# A minibinder for a Vibrio Cro/CI-family regulator

The target is a Cro/CI-family transcriptional regulator from Vibrio; the sequence used here may be only one domain of it. Proteins of this family typically bind DNA through a helix-turn-helix fold.

Target sequence: MNKLREFLNGLSPIDQSQFATDCGTTIASLRTAISKKSKLGAALCMKIEVQSHQKVTRLDLLSTTDCLAIWPNEFNRSNLELNL

The site is made of helices and has a mixed surface. P13, I14, I27 and A28 are its nonpolar part, R5, R31 and K36 carry positive charge, and N9, Q16, S17, T21, T32 and S35 are polar.

The binder is a 93-residue helical minibinder.

Starting design: MNRPEREIFELVDEFVSPGERKKFLEIALYLIKNGYPPEKMSEYLKEIEGDGEDLMDVMEYILGYYELAKRKSPEAAESLIELIKERIEELSQ

The predicted pose of the binder on its target:
Amino acid sequence: MNKLREFLNGLSPIDQSQFATDCGTTIASLRTAISKKSKLGAALCMKIEVQSHQKVTRLDLLSTTDCLAIWPNEFNRSNLELNL
Amino acid sequence: MNRPEREIFELVDEFVSPGERKKFLEIALYLIKNGYPPEKMSEYLKEIEGDGEDLMDVMEYILGYYELAKRKSPEAAESLIELIKERIEELSQ
Repeated sequence: MNKLREFLNGLSPIDQSQFATDCGTTIASLRTAISKKSKLGAALCMKIEVQSHQKVTRLDLLSTTDCLAIWPNEFNRSNLELNL
Repeated sequence: MNRPEREIFELVDEFVSPGERKKFLEIALYLIKNGYPPEKMSEYLKEIEGDGEDLMDVMEYILGYYELAKRKSPEAAESLIELIKERIEELSQ
């Protein structure tokens, strides 16, 4: 979640709002999730990765275990560190 | 009201306790008028109940909107100031 906070803080307020809208949510909802360290749904994590142009990845938002469970074909390669 | 101020006040309502919202917005107006460096902003926000990083994020959001409004026109900047003052007045009732 620190990566998402840093990414948002690097945007103008209007771009922060637009980013949240492009992800199908609101800036207040994203800020609340960051503050409470809430687990984001898979669809939102993917939209954040896409809309941030991979500056914030699904691994920045979810645990390695969660990413392996949701996207097993994308996270089973040697460049993924597995700590179970 | 238009969307930017609604987002500002949603963030304030989410992260600033009810009894402190007026003071938080008064600090925002003060910083707008005086252009203090970020260290001063952190100093003033320590007097507000809440998570310091969250409060900084919300304050920077407000000040960022002011800078955008100022670049558009003096009227847009003044309109934002008046909206904040109006909210402060509401919180005084």

It meets the target mainly through two helices. On helix 1, E7 hydrogen-bonds to the target's S17 and touches I27, L11 lies against A28 and R31, E14 hydrogen-bonds to T32, and F15 covers R31 and S35. On helix 4, D54 pairs with R5 and hydrogen-bonds to S35, while D57 pairs with both R5 and R31 and hydrogen-bonds to N9. Further along, Y61 sits against P13, Q16 and I27, and Y65 and L68 both contact P13 and I14.

Structures and binding outcomes alike are computed here; none has been measured. Each variant is compared with the incumbent, the best design so far, and replaces it only if predicted to bind better.

## 1. F15Y + Y61G

The F15Y + Y61G variant is set against the incumbent, and its predicted binding is far inferior. The incumbent stays. In the starting design, F15 on helix 1 covers the target's R31 and S35, and Y61 on helix 4 fills the space by P13, Q16 and I27. The model of the variant is too uncertain to show what replaces these contacts. Glycine has no side chain to offer the nonpolar patch, which probably hurts, but the pair is tested together and the share of F15Y is unknown.

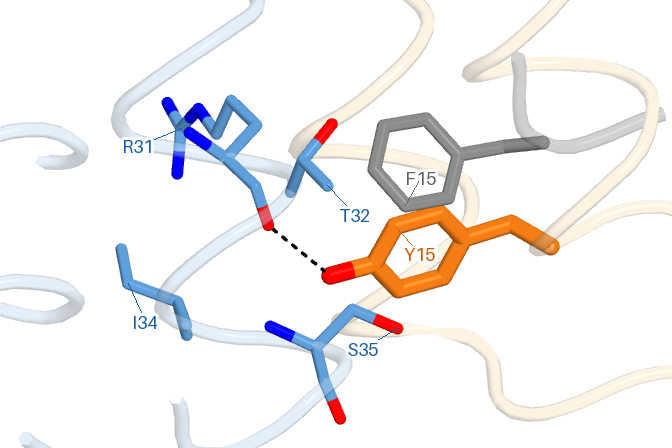
F15Y, with the old side chain in gray, the new one in orange and the target's R31, T32, I34 and S35 in blue. Each close-up shows one of several predicted models, with close polar atoms joined by dashes; the discussion ignores those that don't recur across predictions.

## 2. F15L + Y65K

Entry for F15L + Y65K: relative to the incumbent, predicted binding deteriorates, and the incumbent is kept. On helix 1, L15 still touches the target's R31 but no longer reaches S35. On helix 4, K65 keeps P13 and loses I14, and the unchanged Y61 loses its contact with I27. A likely reason is that both changes give up an aromatic ring, leaving less surface to cover the target. The two effects can't be separated.

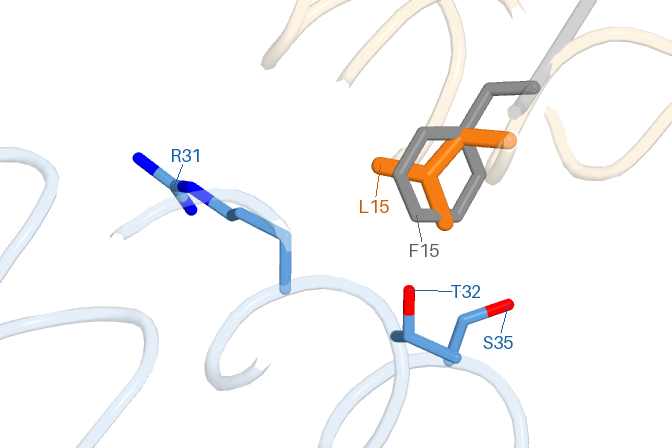
F15L beside the target's R31, T32 and S35.

## 3. Y61F + L68I

If Y61F + L68I were made, binding to the target would probably be improved. The variant becomes the incumbent, so F61 and I68 are carried forward. Both positions are on helix 4, and both keep their partners: F61 stays against the target's P13, Q16 and I27, and I68 against P13 and I14. The contacts therefore don't explain the gain. One possibility is that phenylalanine, lacking tyrosine's hydroxyl, is more at ease in a largely nonpolar contact. The part played by L68I is not isolated.

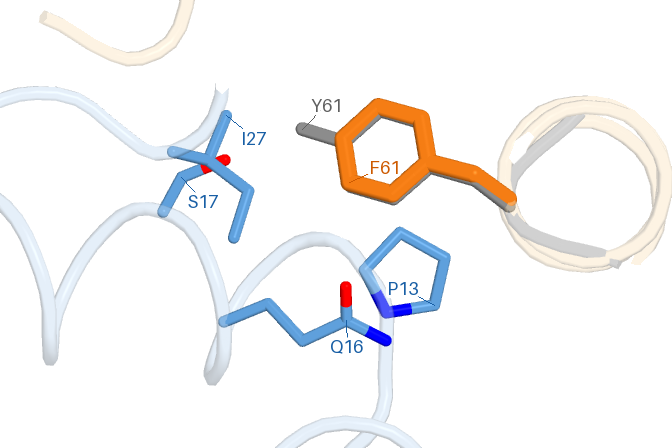
Y61F beside the target's P13, Q16, S17 and I27.

## 4. L11P + F61V

The L11P + F61V variant is modelled against the incumbent and comes out far inferior, so the incumbent stands. L11 on helix 1 normally lies against the target's A28 and R31, while F61 on helix 4 covers P13, Q16 and I27. No trustworthy arrangement emerges for the variant, so its new contacts can't be read. Proline tends to disrupt helices, and this one falls within helix 1, which may be enough to disturb binding. Valine is also much smaller than phenylalanine, and the data don't divide the blame.

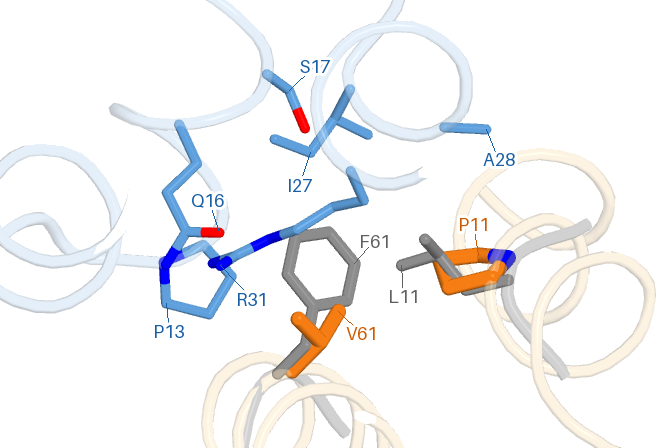
L11P and F61V, laid onto the earlier design's pose, with the target's P13, Q16, S17, I27, A28 and R31.

## 5. E14S + D57K

Entry for E14S + D57K: relative to the incumbent, computed binding deteriorates sharply. Nothing is carried forward. In the incumbent, E14 on helix 1 hydrogen-bonds to the target's T32 and rests against it. D57 on helix 4 forms salt bridges with R5 and R31 and a hydrogen bond to N9. The variant's pose is unreliable, so the fate of each contact is unclear. Charge offers a plausible reason: K57 places a positive group where the target already has two arginines. E14S may add to the loss.

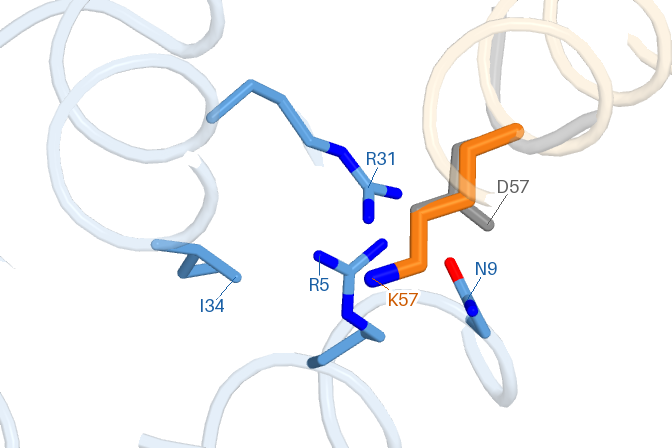
D57K, laid onto the earlier design's pose, with the target's R5, N9, R31 and I34.

## 6. E7N + Y65W

If E7N + Y65W were made, binding of this binder would probably be badly compromised, and the incumbent remains in place. E7 on helix 1 hydrogen-bonds to the target's S17 and touches I27. Y65 on helix 4 sits against P13 and I14 and, in the incumbent, also hydrogen-bonds to S17. The model doesn't settle on a clear replacement for either set of contacts. Tryptophan is aromatic but bulkier than tyrosine, so it may not fit the same space; E7N removes a charge at the same time, and either could matter.

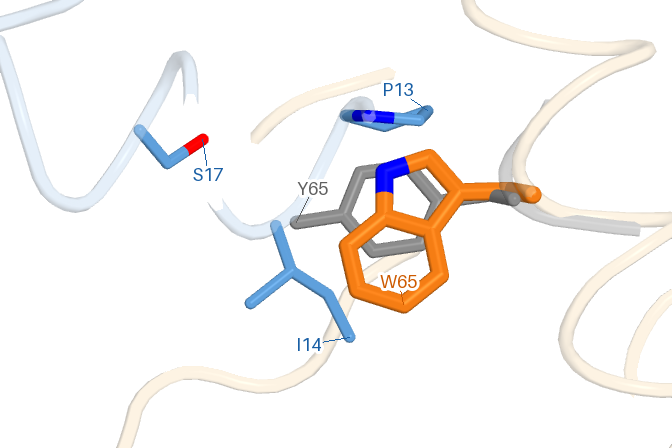
Y65W beside the target's P13, I14 and S17.

## 7. L11Q + E14W

The L11Q + E14W variant is compared with the incumbent, and its binding is predicted to be far inferior. The incumbent holds. Both changes are on helix 1. L11 provides a nonpolar contact to the target's A28 and R31, and E14 hydrogen-bonds to T32 while resting on it. With the variant, the predicted complex is too poorly defined to list contacts. The changes run against the existing pattern, putting a polar side chain where a nonpolar one sat and a large ring where an acid sat. That may explain the drop, though not which change dominates.

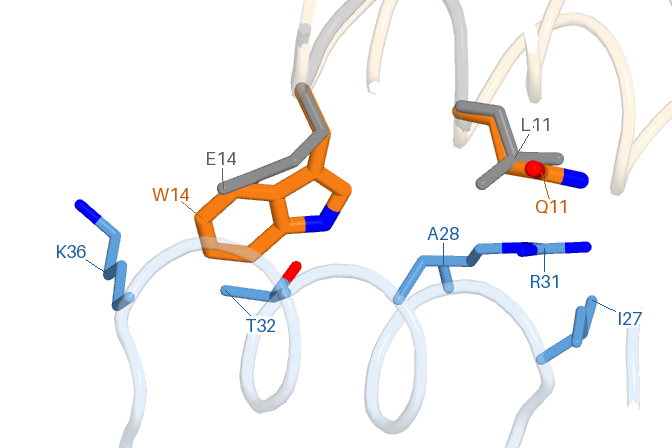
L11Q and E14W beside the target's I27, A28, R31, T32 and K36.

## 8. D57E + I81L

Entry for D57E + I81L: relative to the incumbent, predicted binding persists essentially unchanged. The incumbent is retained. On helix 4, E57 keeps the salt bridges to the target's R5 and R31 and the hydrogen bond to N9, and it also rests against R5 and N9. Position 81, on helix 5, has no steady contact with the target before or after. Glutamate carries the same negative charge as aspartate, which probably explains why the longer side chain is tolerated.

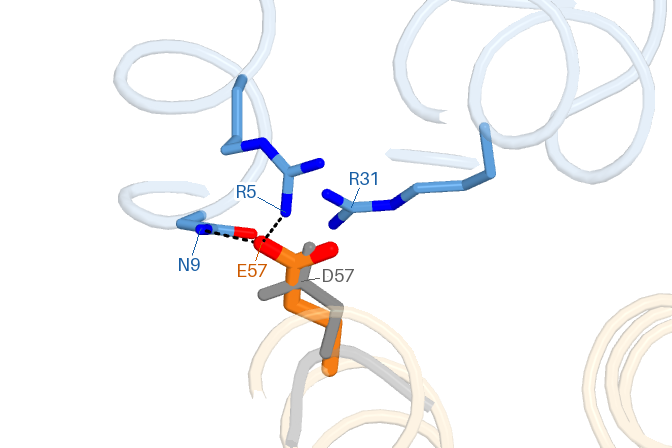
D57E beside the target's R5, N9 and R31.

## 9. E7H + D57Q

If E7H + D57Q were made, binding to the target would probably be severely weakened. The incumbent is unchanged. E7 on helix 1 serves the target's S17 and I27; D57 on helix 4 serves R5, R31 and N9. The variant gives no dependable pose from which to read the new side chains. Glutamine is neutral and can't form salt bridges with the arginines, a likely cost. Histidine also removes the acid at position 7, so the result belongs to the pair.

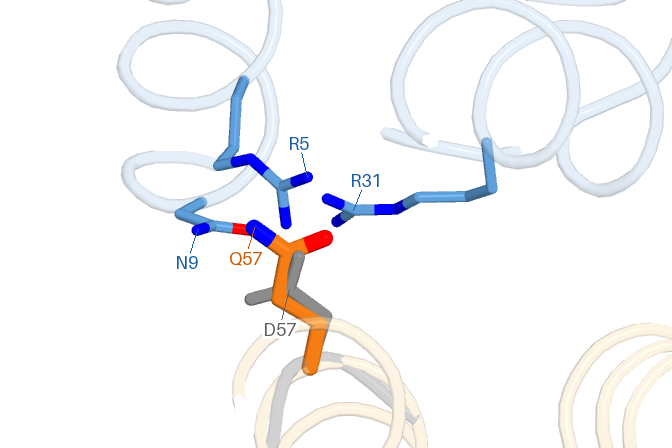
D57Q, laid onto the earlier design's pose, with the target's R5, N9 and R31.

## 10. S79K + L83V

The S79K + L83V variant is set against the incumbent, and its predicted binding is superior. It becomes the new incumbent, with K79 and V83 carried forward. Both positions are on helix 5, away from the interface, and neither has a steady contact with the target before or after the change. The contacts give no explanation for the improvement. An indirect effect on the binder itself is possible, but nothing here demonstrates one.

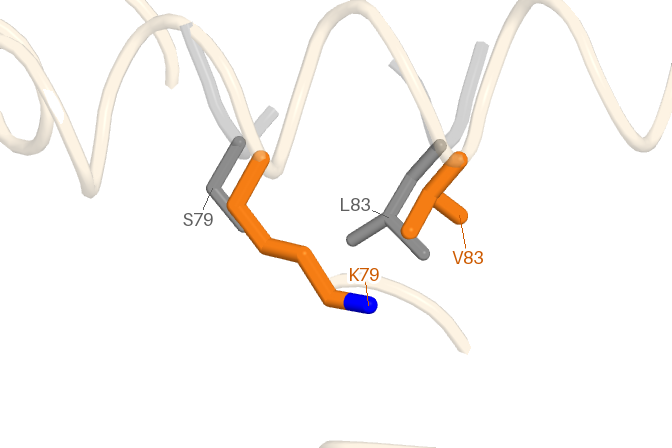
S79K and L83V, with no target residue close enough to be drawn.

## 11. R3K + E60R

Entry for R3K + E60R: relative to the incumbent, modelled binding improves. The variant takes over as incumbent, so K3 and R60 are carried forward. On helix 1, the side chain of R3 hydrogen-bonds to the side chains of the target's S17 and T21 and to the backbone of S17. K3 keeps the side-chain partners but not the backbone one. Position 60, on helix 4, has no steady target contact either way. Lysine preserves the positive charge and the main partners, which fits position 3 tolerating the change, but the contacts don't account for a gain.

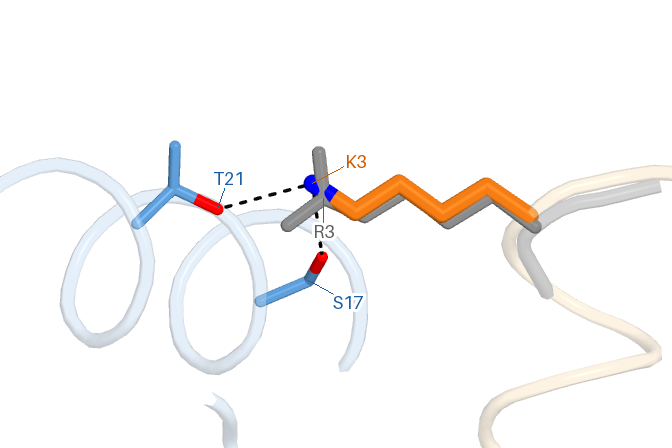
R3K beside the target's S17 and T21.

## 12. D57T + F61Q

If D57T + F61Q were made, binding would probably be heavily compromised, and the incumbent stays. Both changes are on helix 4. D57 bridges the target's R5 and R31 and hydrogen-bonds to N9; F61 covers P13, Q16 and I27. The variant's predicted pose is not firm enough to show which contacts survive. Threonine lacks the charge needed to pair with the arginines, and glutamine replaces a nonpolar ring with a polar chain. Either loss could plausibly be costly, and they are not tested apart.

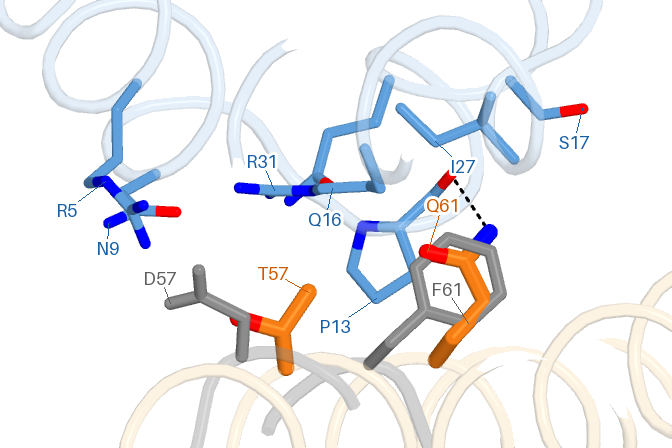
D57T and F61Q beside the target's R5, N9, P13, Q16, S17, I27 and R31.

## 13. E10R + E14L

The E10R + E14L variant is measured only in the model, where its binding is inferior to the incumbent's. No change is kept. Both positions are on helix 1. Residue 10 makes only marginal contact with the target's A28, as glutamate or as arginine. L14 loses the hydrogen bond to T32 and shifts to A28. Elsewhere, K3 loses its hydrogen bonds to S17 and T21, E7 loses I27, and D54 gains a contact with S35. Leucine can't form the side-chain hydrogen bond that glutamate did, a likely part of the loss.

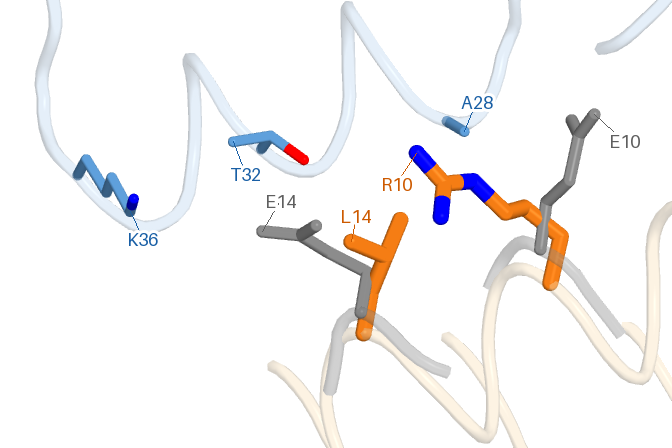
E10R and E14L beside the target's A28, T32 and K36.

## 14. L11N + F15V

Entry for L11N + F15V: relative to the incumbent, predicted binding deteriorates, and the incumbent remains. On helix 1, N11 keeps the target's A28 but loses R31, while V15 keeps R31 but loses S35. E14 no longer rests against T32, though D54 gains a contact with S35. Both new side chains are smaller than the ones they replace, so thinner coverage of the target is a reasonable explanation. How much each contributes is unknown.

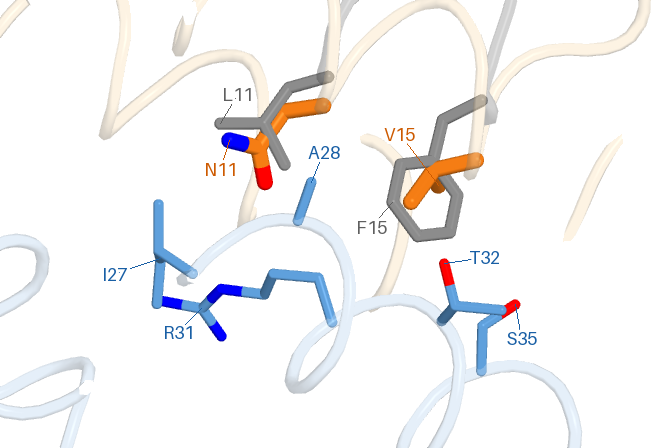
L11N and F15V beside the target's I27, A28, R31, T32 and S35.

## 15. E7L + D54H

If E7L + D54H were made, binding to the target would probably be much poorer. The incumbent is kept. E7 on helix 1 hydrogen-bonds to the target's S17 and also touches S17 and I27. D54 on helix 4 pairs with R5 and hydrogen-bonds to S35. The variant has no well-defined predicted pose, so its contacts stay unread. Both changes remove an acid, and losing the negative charge opposite R5 is a plausible cost. The separate effects remain open.

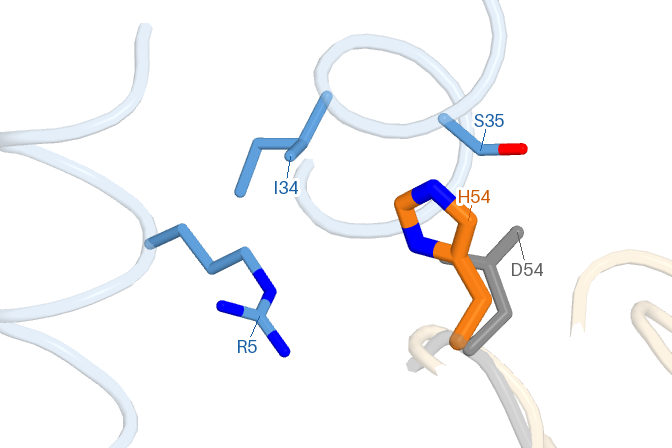
D54H beside the target's R5, I34 and S35.

## 16. L11I + Y65N

The L11I + Y65N variant is compared with the incumbent, and its predicted binding is far inferior, so it is set aside. Here the contacts can be read. On helix 1, I11 keeps the target's A28 and gains I27 but loses R31. On helix 4, N65 keeps P13 and loses I14. Asparagine is small and polar where tyrosine offered a broad ring, which may weaken the nonpolar contact. The modest contact shifts don't fully explain so large a drop.

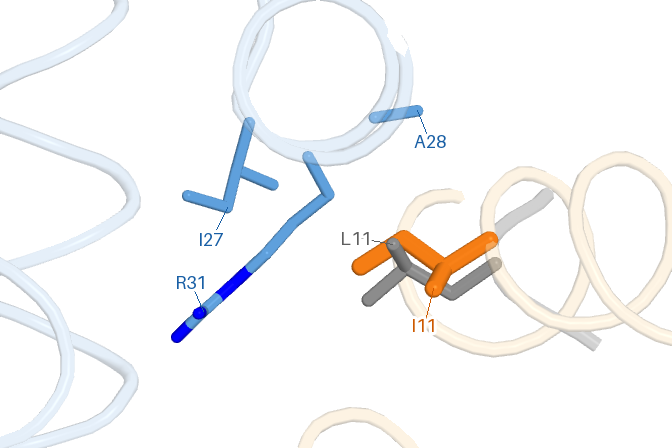
L11I beside the target's I27, A28 and R31.

## 17. E7D + E53L

Entry for E7D + E53L: relative to the incumbent, modelled binding deteriorates. The incumbent stands. On helix 1, D7 keeps its hydrogen bond to the target's S17 and its contact with I27, but no longer rests against S17. On helix 4, E53 lies against R5, whereas L53 only grazes it. L11 gains I27 and Y65 gains a hydrogen bond to S17, while K3 loses its own to S17. Replacing an acid with neutral leucine beside an arginine is a likely weakness, though the shorter D7 may contribute.

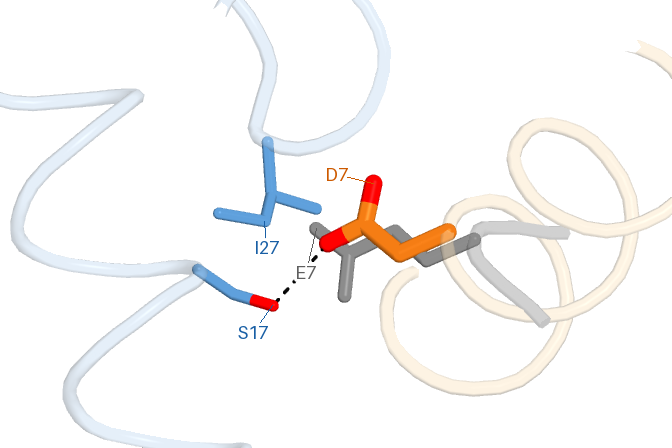
E7D beside the target's S17 and I27.

## 18. E14T + F61L

If E14T + F61L were made, binding would probably be compromised, and the incumbent is retained. T14 on helix 1 loses the hydrogen bond to the target's T32 and makes only slight contact with it. L61 on helix 4 keeps P13 but loses Q16 and I27. E10 gains a contact with A28. Leucine is nonpolar like phenylalanine but lacks the ring, so reduced coverage probably matters. The loss at position 14 may matter too.

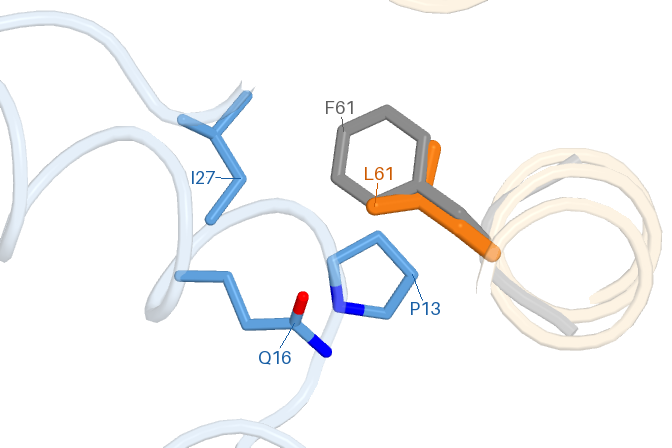
F61L beside the target's P13, Q16 and I27.

## 19. E53Y + D57S

The E53Y + D57S variant is set against the incumbent, and its binding is predicted to be far inferior. The incumbent stays. Both changes are on helix 4, in the acidic stretch facing the target's arginines. E53 lies against R5, and D57 pairs with R5 and R31 while hydrogen-bonding to N9. The new pose is too uncertain to interpret in detail. Both replacements are uncharged, so weaker attraction to the arginines is the simplest inference, with no way to split it between them.

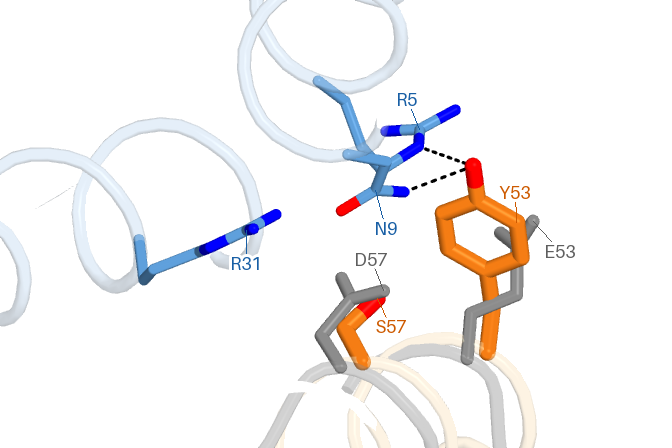
E53Y and D57S beside the target's R5, N9 and R31.

## The overall best design

The best design is the incumbent established by R3K + E60R. It also carries Y61F, L68I, S79K and L83V, and its predicted binding is far better than that of the starting design.

Final design: MNKPEREIFELVDEFVSPGERKKFLEIALYLIKNGYPPEKMSEYLKEIEGDGEDLMDVMRFILGYYEIAKRKSPEAAEKLIEVIKERIEELSQ

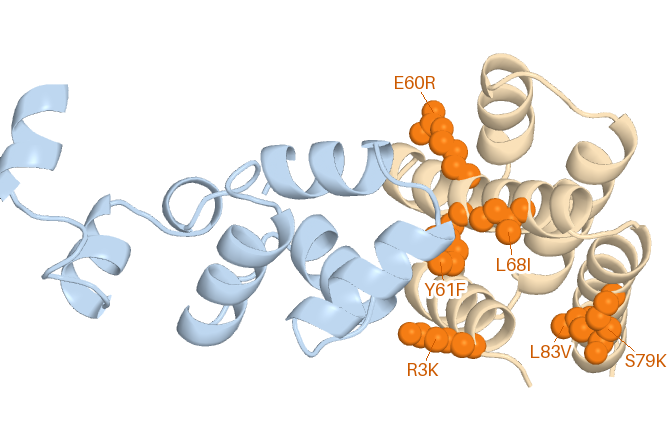
The whole final complex, with the target in pale blue, the binder in pale orange and the side chains that differ from the start as orange spheres.

## What this target wants from a binder

The predictions favor an acidic stretch on helix 4 facing the target's R5 and R31. Position 57 gives the clearest lesson: glutamate does about as well as aspartate, while every variant with lysine, glutamine, threonine or serine there is far worse. Acids also look preferable at 53 and 54, on thinner evidence.

Further along helix 4, the predictions favor a nonpolar aromatic at 61, against P13, Q16 and I27. Phenylalanine arrives in an improved pair, while variants with glycine, valine, glutamine or leucine all lose ground. Tyrosine remains the best choice tried at 65, and isoleucine serves well at 68 beside P13 and I14.

On helix 1, the favored pattern is glutamate at 7 for S17, leucine at 11 for A28 and R31, glutamate at 14 for T32, and phenylalanine at 15 for R31 and S35. No replacement tried at these positions appears in an improved variant. Lysine at 3 can keep the hydrogen bonds to S17 and T21.

What to avoid is removing or reversing the acids near the arginines, shrinking or polarizing the nonpolar contacts, and placing proline within helix 1. Most changes are tested in pairs, so these position-by-position lessons stay provisional. The gain from S79K + L83V is also a reminder that predicted binding can shift without any visible change in contacts.